Q: What surface does this nanobody cover on its target, a thioredoxin domain-containing protein from Rikenellaceae?

Target sequence: MAILAIPLHAQRLVIGERVPDLNITQWLNGAPVSDGKAVMVEFYHSSNPKGAERLAQLDELAKSYGDRLAVIVVTREKDDAVISSLLGGNPSYRVGYDGDGSVFSAFSARYVPYSVIYDKRGRILWVGNPSSLSAADVADIIH

Starting nanobody: EVQLVESGGGLVQAGGSLRLSCVASGITSFDNALAWYRQPPGNERDWVATIWRKLVFYADSVKGRFTVSRDNAKNTLYLQMNSLEPEDTATYYCWDTNKNIWGQGTLVTVSS

Co-folded model of the target and the binder:
Amino acid sequence: MAILAIPLHAQRLVIGERVPDLNITQWLNGAPVSDGKAVMVEFYHSSNPKGAERLAQLDELAKSYGDRLAVIVVTREKDDAVISSLLGGNPSYRVGYDGDGSVFSAFSARYVPYSVIYDKRGRILWVGNPSSLSAADVADIIH
Amino acid sequence: EVQLVESGGGLVQAGGSLRLSCVASGITSFDNALAWYRQPPGNERDWVATIWRKLVFYADSVKGRFTVSRDNAKNTLYLQMNSLEPEDTATYYCWDTNKNIWGQGTLVTVSS
Repeated sequence: MAILAIPLHAQRLVIGERVPDLNITQWLNGAPVSDGKAVMVEFYHSSNPKGAERLAQLDELAKSYGDRLAVIVVTREKDDAVISSLLGGNPSYRVGYDGDGSVFSAFSARYVPYSVIYDKRGRILWVGNPSSLSAADVADIIH
Repeated sequence: EVQLVESGGGLVQAGGSLRLSCVASGITSFDNALAWYRQPPGNERDWVATIWRKLVFYADSVKGRFTVSRDNAKNTLYLQMNSLEPEDTATYYCWDTNKNIWGQGTLVTVSS
């Protein structure tokens, strides 16, 4: 019973299916304005050696596609240096804090960088390691 | 259970200053993000600033003019607003983002 229904399938996000609820209660630079937009949620950890480069790319996406795309960065880290790195450039992406890790778990975020892109109705358009995505790819995904 | 009460709003001339207060009752935590939002007449609420632990983040429109501070002994969040402009006219709210609790707001009117 528990073996068949639970472990592997329930832990993977599938393109075309409904995205899990994004249950973020602590927004560090304002809550995102996502109504009517596609959403890109990216999971962050300071252990990513290319983290600064990735954050700059996310800021550019948020600036370039803000009318059609809400860009959200999720962190579990509360170290002042980490938070300052996330927000020190006054970015256009919004940062949510997932202290208990429930959003990481719900989205099956087991590595970083890890992203989920979904449409305005909550249908998953793309999921995985965003290192292979260009800005043009993201634009094509969200139309 | 937690209630937030804003005060300090009023009428001020452009270029002037006001200091807003938000007093929290009930149990609060240093780990909670506390934010200032404002709602201009006829418009949506706009994020102004957030204090989280010892870090403060500001919207571009107020950076350099507004300062957030916190007195934990008094459970009070402050917004010091300097160099006020007519565009700063709004009802100002404080918000505990963790508990999703808003205050009643305090009106700031900046005359030209």

A: It covers the target's loop from T25 to A31 and a helix bearing D80, I83 and L87, along with K78, N90 and Y97 nearby. Residues are numbered sequentially along each chain, without an antibody scheme. All structures and outcomes here are predictions from computer models of the complex, not measurements.

Q: The first design changes the binder's CDR2 with L55F. The leucine rests against the target's D80 and I83. What happens?

A: Predicted binding is much stronger, and this becomes the working design. F55 touches the same two residues, and the binder's N98 gains a hydrogen bond to the target's Q26. A broad, flat ring probably covers this part of the helix better.

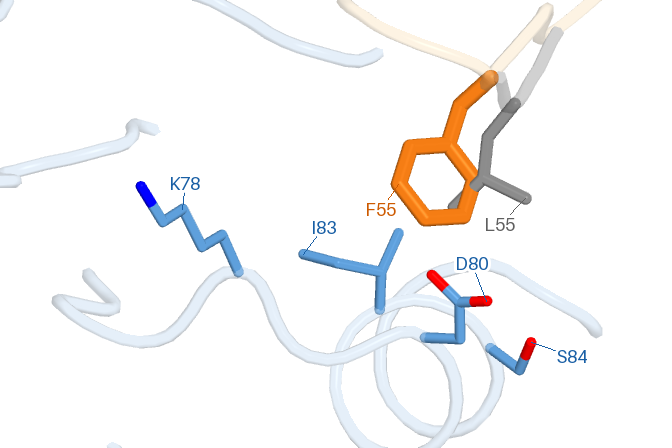
L55F beside the target's D80 and I83, with the old side chain gray, the new one orange and target residues blue. The close-ups each come from a single predicted structure, whose polar contacts are dashed; the discussion ignores those that don't recur across predictions.

Q: What about F55I, replacing that ring on D80 and I83 with isoleucine?

A: That brings a large predicted loss, and the binder has no reliable placement. Isoleucine is as hydrophobic as leucine but branches nearer the backbone, so shape seems to matter. F55 stays.

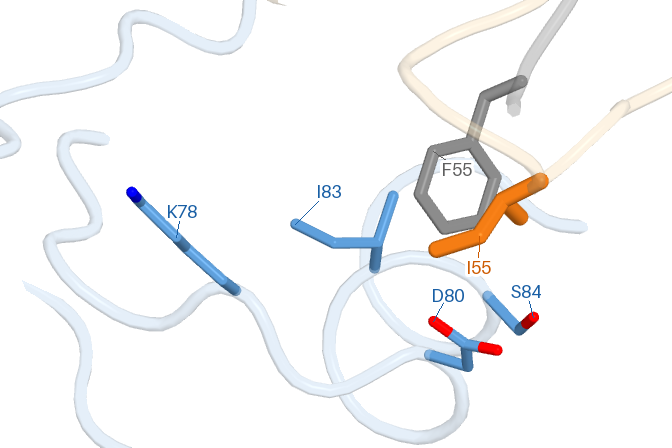
F55I with the target's K78, D80, I83 and S84.

Q: In CDR3, T97 hydrogen-bonds to the target's backbone at T25. How does T97K fare?

A: Predicted affinity is far lower, with no trustworthy arrangement of the complex. Lysine removes the hydroxyl and may put a charge against the target's loop with nothing to balance it.

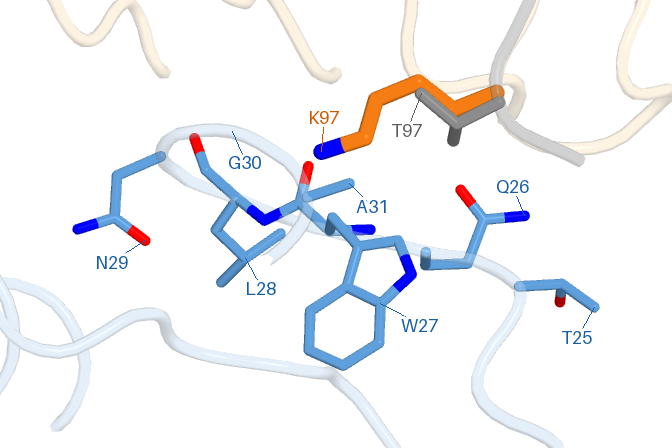
T97K laid onto the earlier design's pose, beside the target's T25 to A31.

Q: K54, in CDR2, forms a salt bridge with the target's D80. What does K54Y do?

A: It is expected to reduce affinity. Tyrosine makes no lasting contact with the target, and losing the charge pair is the likely cost.

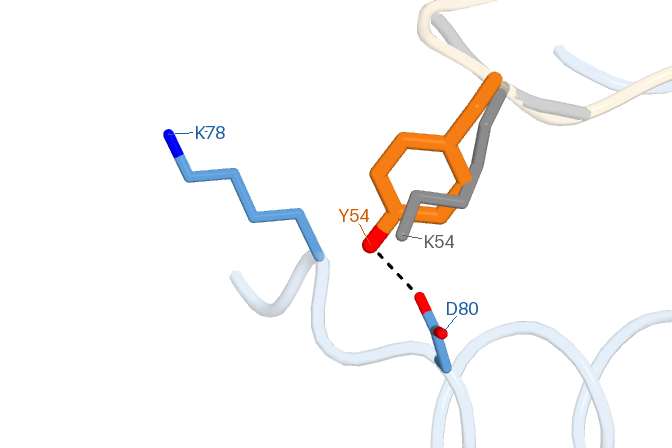
K54Y near the target's K78 and D80.

Q: Its neighbor R53 lies against the target's K78, positive charge near positive charge. And R53K?

A: Predicted binding is much weaker, and the docking becomes uncertain. The charge is unchanged, so arginine's reach or its flat guanidinium group may be what counts.

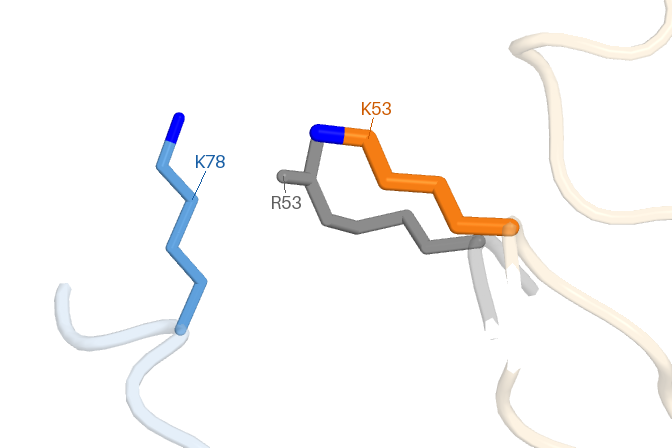
R53K laid onto the earlier design's pose, next to the target's K78.

Q: F57, also in CDR2, sits on the target's L28, I83 and L87. What follows from F57R?

A: A predicted loss. Arginine touches N29 and L87 and hydrogen-bonds to the L87 backbone, but leaves L28 and I83. The binder's R53 gains bonds to the target's K78 backbone and D80, and F55 reaches S84, while T50 and N98 lose hydrogen bonds to L28 and Q26. The new contacts apparently cannot make up for those bonds and a ring on a hydrophobic patch.

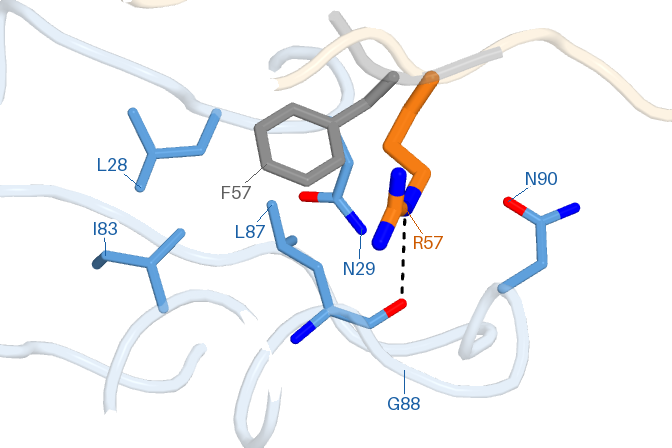
F57R among the target's L28, N29, I83 and L87.

Q: T50, in the same binder loop, touches the target's L28 and hydrogen-bonds to its backbone. What is the result of T50D?

A: It is expected to reduce affinity sharply, and no dependable pose emerges. A carboxylate is probably costly to bury beside leucine, and it cannot donate a hydrogen bond as threonine can.

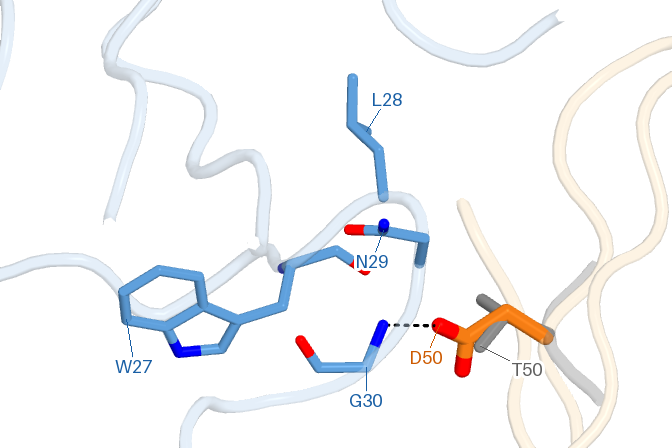
T50D beside the target's W27, L28, N29 and G30.

Q: Back at the binder's ring on D80 and I83, what does F55P give?

A: A large predicted loss, with the binder's position left in doubt. Proline offers less surface to the helix, and its constrained backbone may distort CDR2.

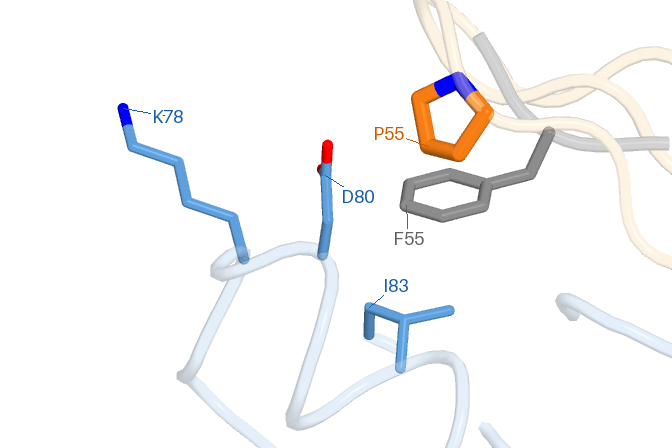
F55P with the target's K78, D80 and I83.

Q: W95, in CDR3, leans on the target's A31. How does W95Y compare?

A: Predicted affinity is lower. Tyrosine has no consistent contact with the target, perhaps because its single ring cannot span the gap that tryptophan fills.

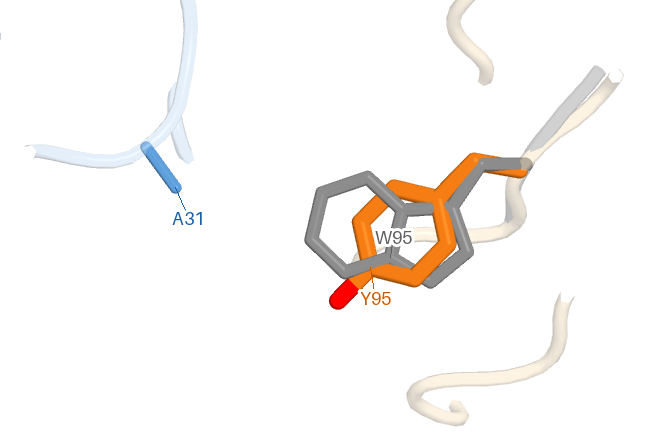
W95Y near the target's A31.

Q: And F55Q, which puts an amide where the ring meets the target's D80 and I83?

A: Predicted binding is far weaker, without a convincing pose. Polar glutamine is probably a poor cover for I83. Together, the variants here suggest a need for a hydrophobic side chain of suitable shape, so the working design still carries only L55F.

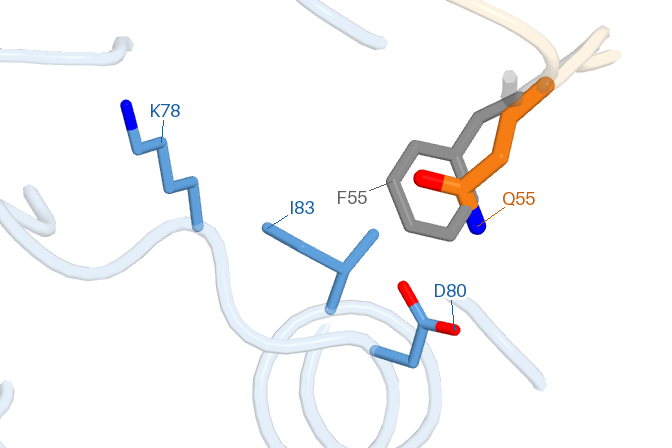
F55Q laid onto the earlier design's pose, by the target's K78, D80 and I83.

Q: In CDR1, A33 makes a backbone hydrogen bond with the target's Q26. What comes of A33I?

A: A large predicted gain, and it joins L55F in the working design. In place of that bond, isoleucine nestles against the target's Q26, L28 and Y97, likely filling space that alanine leaves empty. The binder's D31 now forms a salt bridge with K78. R53 trades its like-charge encounter with K78 for a hydrogen bond to that residue's backbone and a salt bridge with D80. These shifts may contribute too, although W95 loses contact with A31 and T97 loses a hydrogen bond to the T25 backbone.

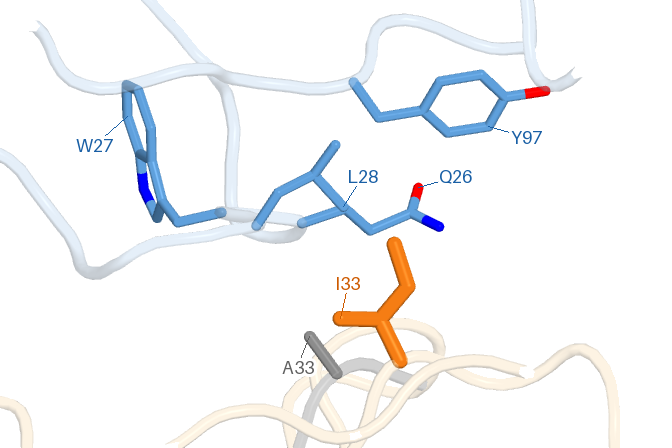
A33I among the target's Q26, W27, L28 and Y97.

Q: N100, in CDR3, touches the target's T25. What about N100D?

A: Predicted binding is weaker. Aspartate still touches T25, so the contacts do not explain the difference. The added charge may be unfavorable there.

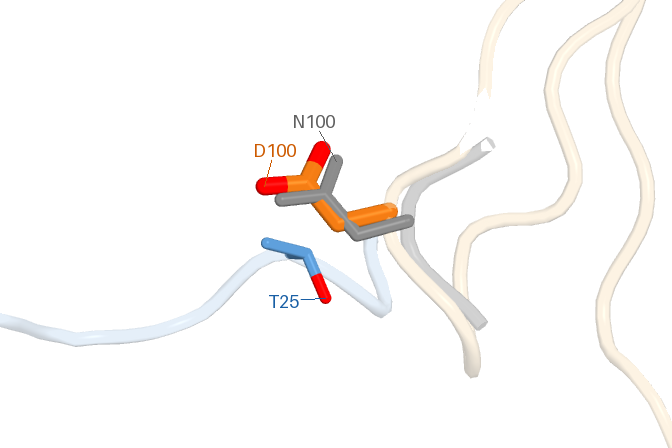
N100D next to the target's T25.

Q: D31, in CDR1, has that salt bridge with the target's K78. How does D31S turn out?

A: Predicted affinity is much lower. Serine keeps no stable contact, while the binder's I33 comes off the target's Y97 and R53 stops resting against K78. The charge pair seems to help seat its neighbors as well.

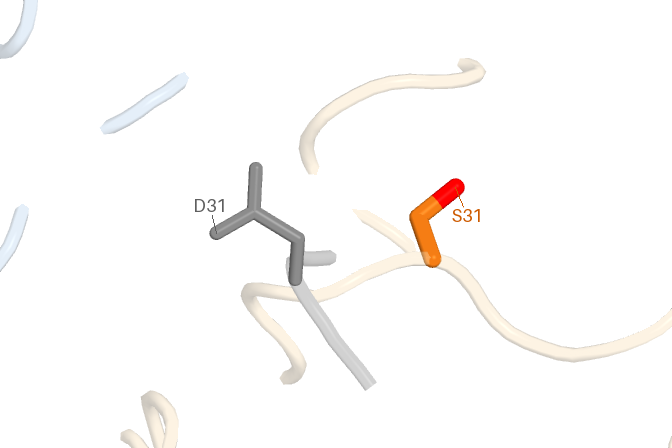
D31S with the old binder laid onto the new pose, where no target residue is close enough to be drawn.

Q: R53 now lies along the target's K78, bonds to its backbone and pairs with D80. What does R53T do?

A: It brings a large predicted loss. Short, neutral threonine maintains none of those contacts. Since lysine also fares badly in the earlier design, this site probably needs arginine's length and hydrogen-bonding head, beyond charge alone.

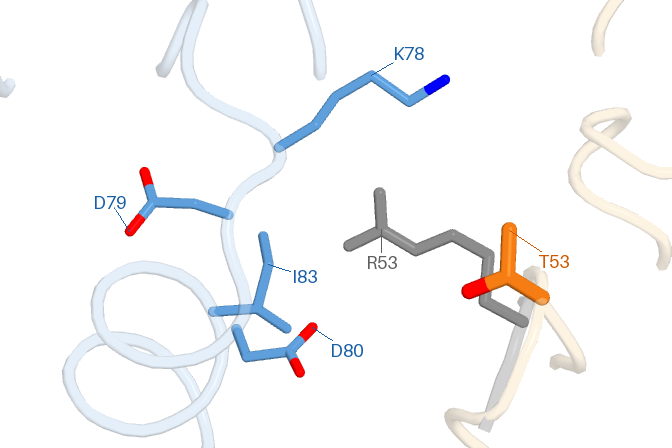
R53T near the target's K78, D79, D80 and I83.

Q: T97 now touches the target's Q26 and uses its own backbone to hydrogen-bond with T25. What happens with T97Q?

A: It is expected to enhance affinity, and the working design takes it on. Glutamine keeps both contacts, reaches the target's W27 and hydrogen-bonds to its backbone. A long, neutral amide seems to suit this loop better than lysine's charge, though the lysine design lacks A33I, so the comparison is imperfect.

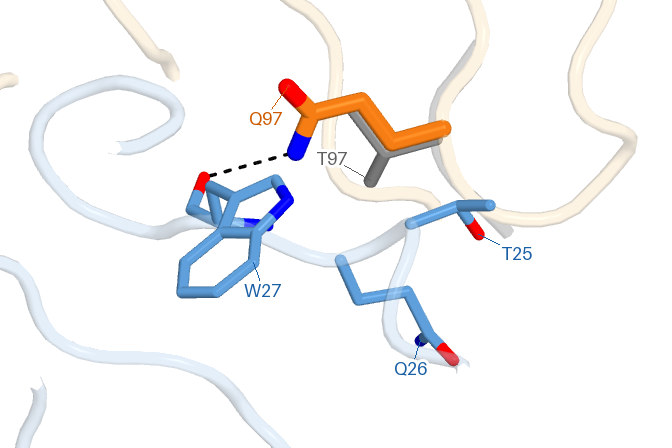
T97Q alongside the target's T25, Q26 and W27.

Q: The binder's K54 both rests on the target's D80 and forms a salt bridge with it. And K54R?

A: Predicted binding is about the same, so K54 stays. Arginine preserves both interactions, although the binder's Q97 no longer lies against the target's W27. Either positive side chain appears to serve, unlike tyrosine.

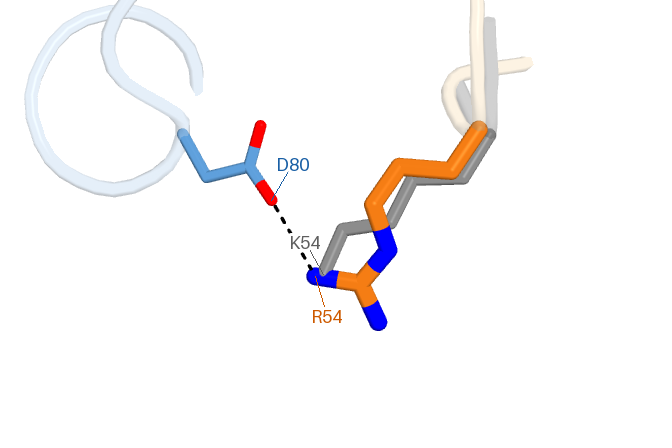
K54R beside the target's D80.

Q: Which design is best overall?

A: The one combining L55F, A33I and T97Q. Its predicted binding is much stronger than that of the starting nanobody, and its interface is modelled with confidence.

Final nanobody: EVQLVESGGGLVQAGGSLRLSCVASGITSFDNILAWYRQPPGNERDWVATIWRKFVFYADSVKGRFTVSRDNAKNTLYLQMNSLEPEDTATYYCWDQNKNIWGQGTLVTVSS

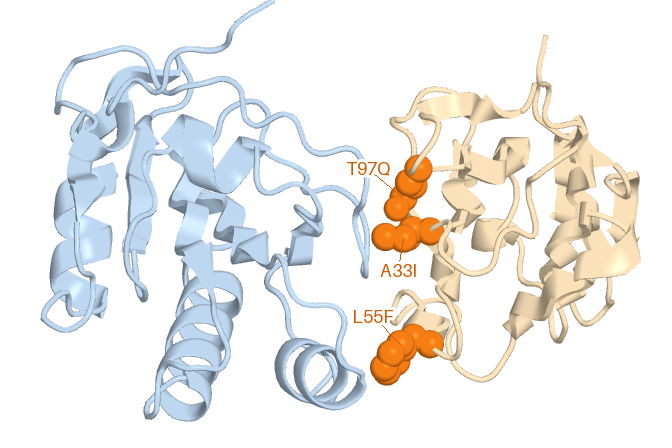
The whole final complex, with the target pale blue, the binder pale orange and side chains that differ from the start as orange spheres.

Q: What does this target want from a binder?

A: The predictions favor well-shaped hydrophobic side chains over the target's L28, I83, L87 and Y97. That means isoleucine at binder position 33 and phenylalanine at 55 and 57. The binder's W52 also covers this patch, though no design changes it.

Beside the patch, they favor matched charges: aspartate at binder position 31 for the target's K78, arginine at 53 for the K78 backbone and D80, and lysine or arginine at 54 for D80.

Along the target's loop from T25 to A31, they favor neutral partners: threonine at 50 and glutamine at 97 to bond with its backbone, tryptophan at 95 and asparagine at 100. The binder's Y37, W47 and N98 also meet this loop, and D60 and K63 bond to the target's N90, but their importance is untested.

The predictions argue against adding charge at binder positions 50, 57, 97 or 100, removing it at 31, 53 or 54, or putting isoleucine, proline or glutamine at 55. Even the conservative R53K and W95Y are expected to reduce affinity.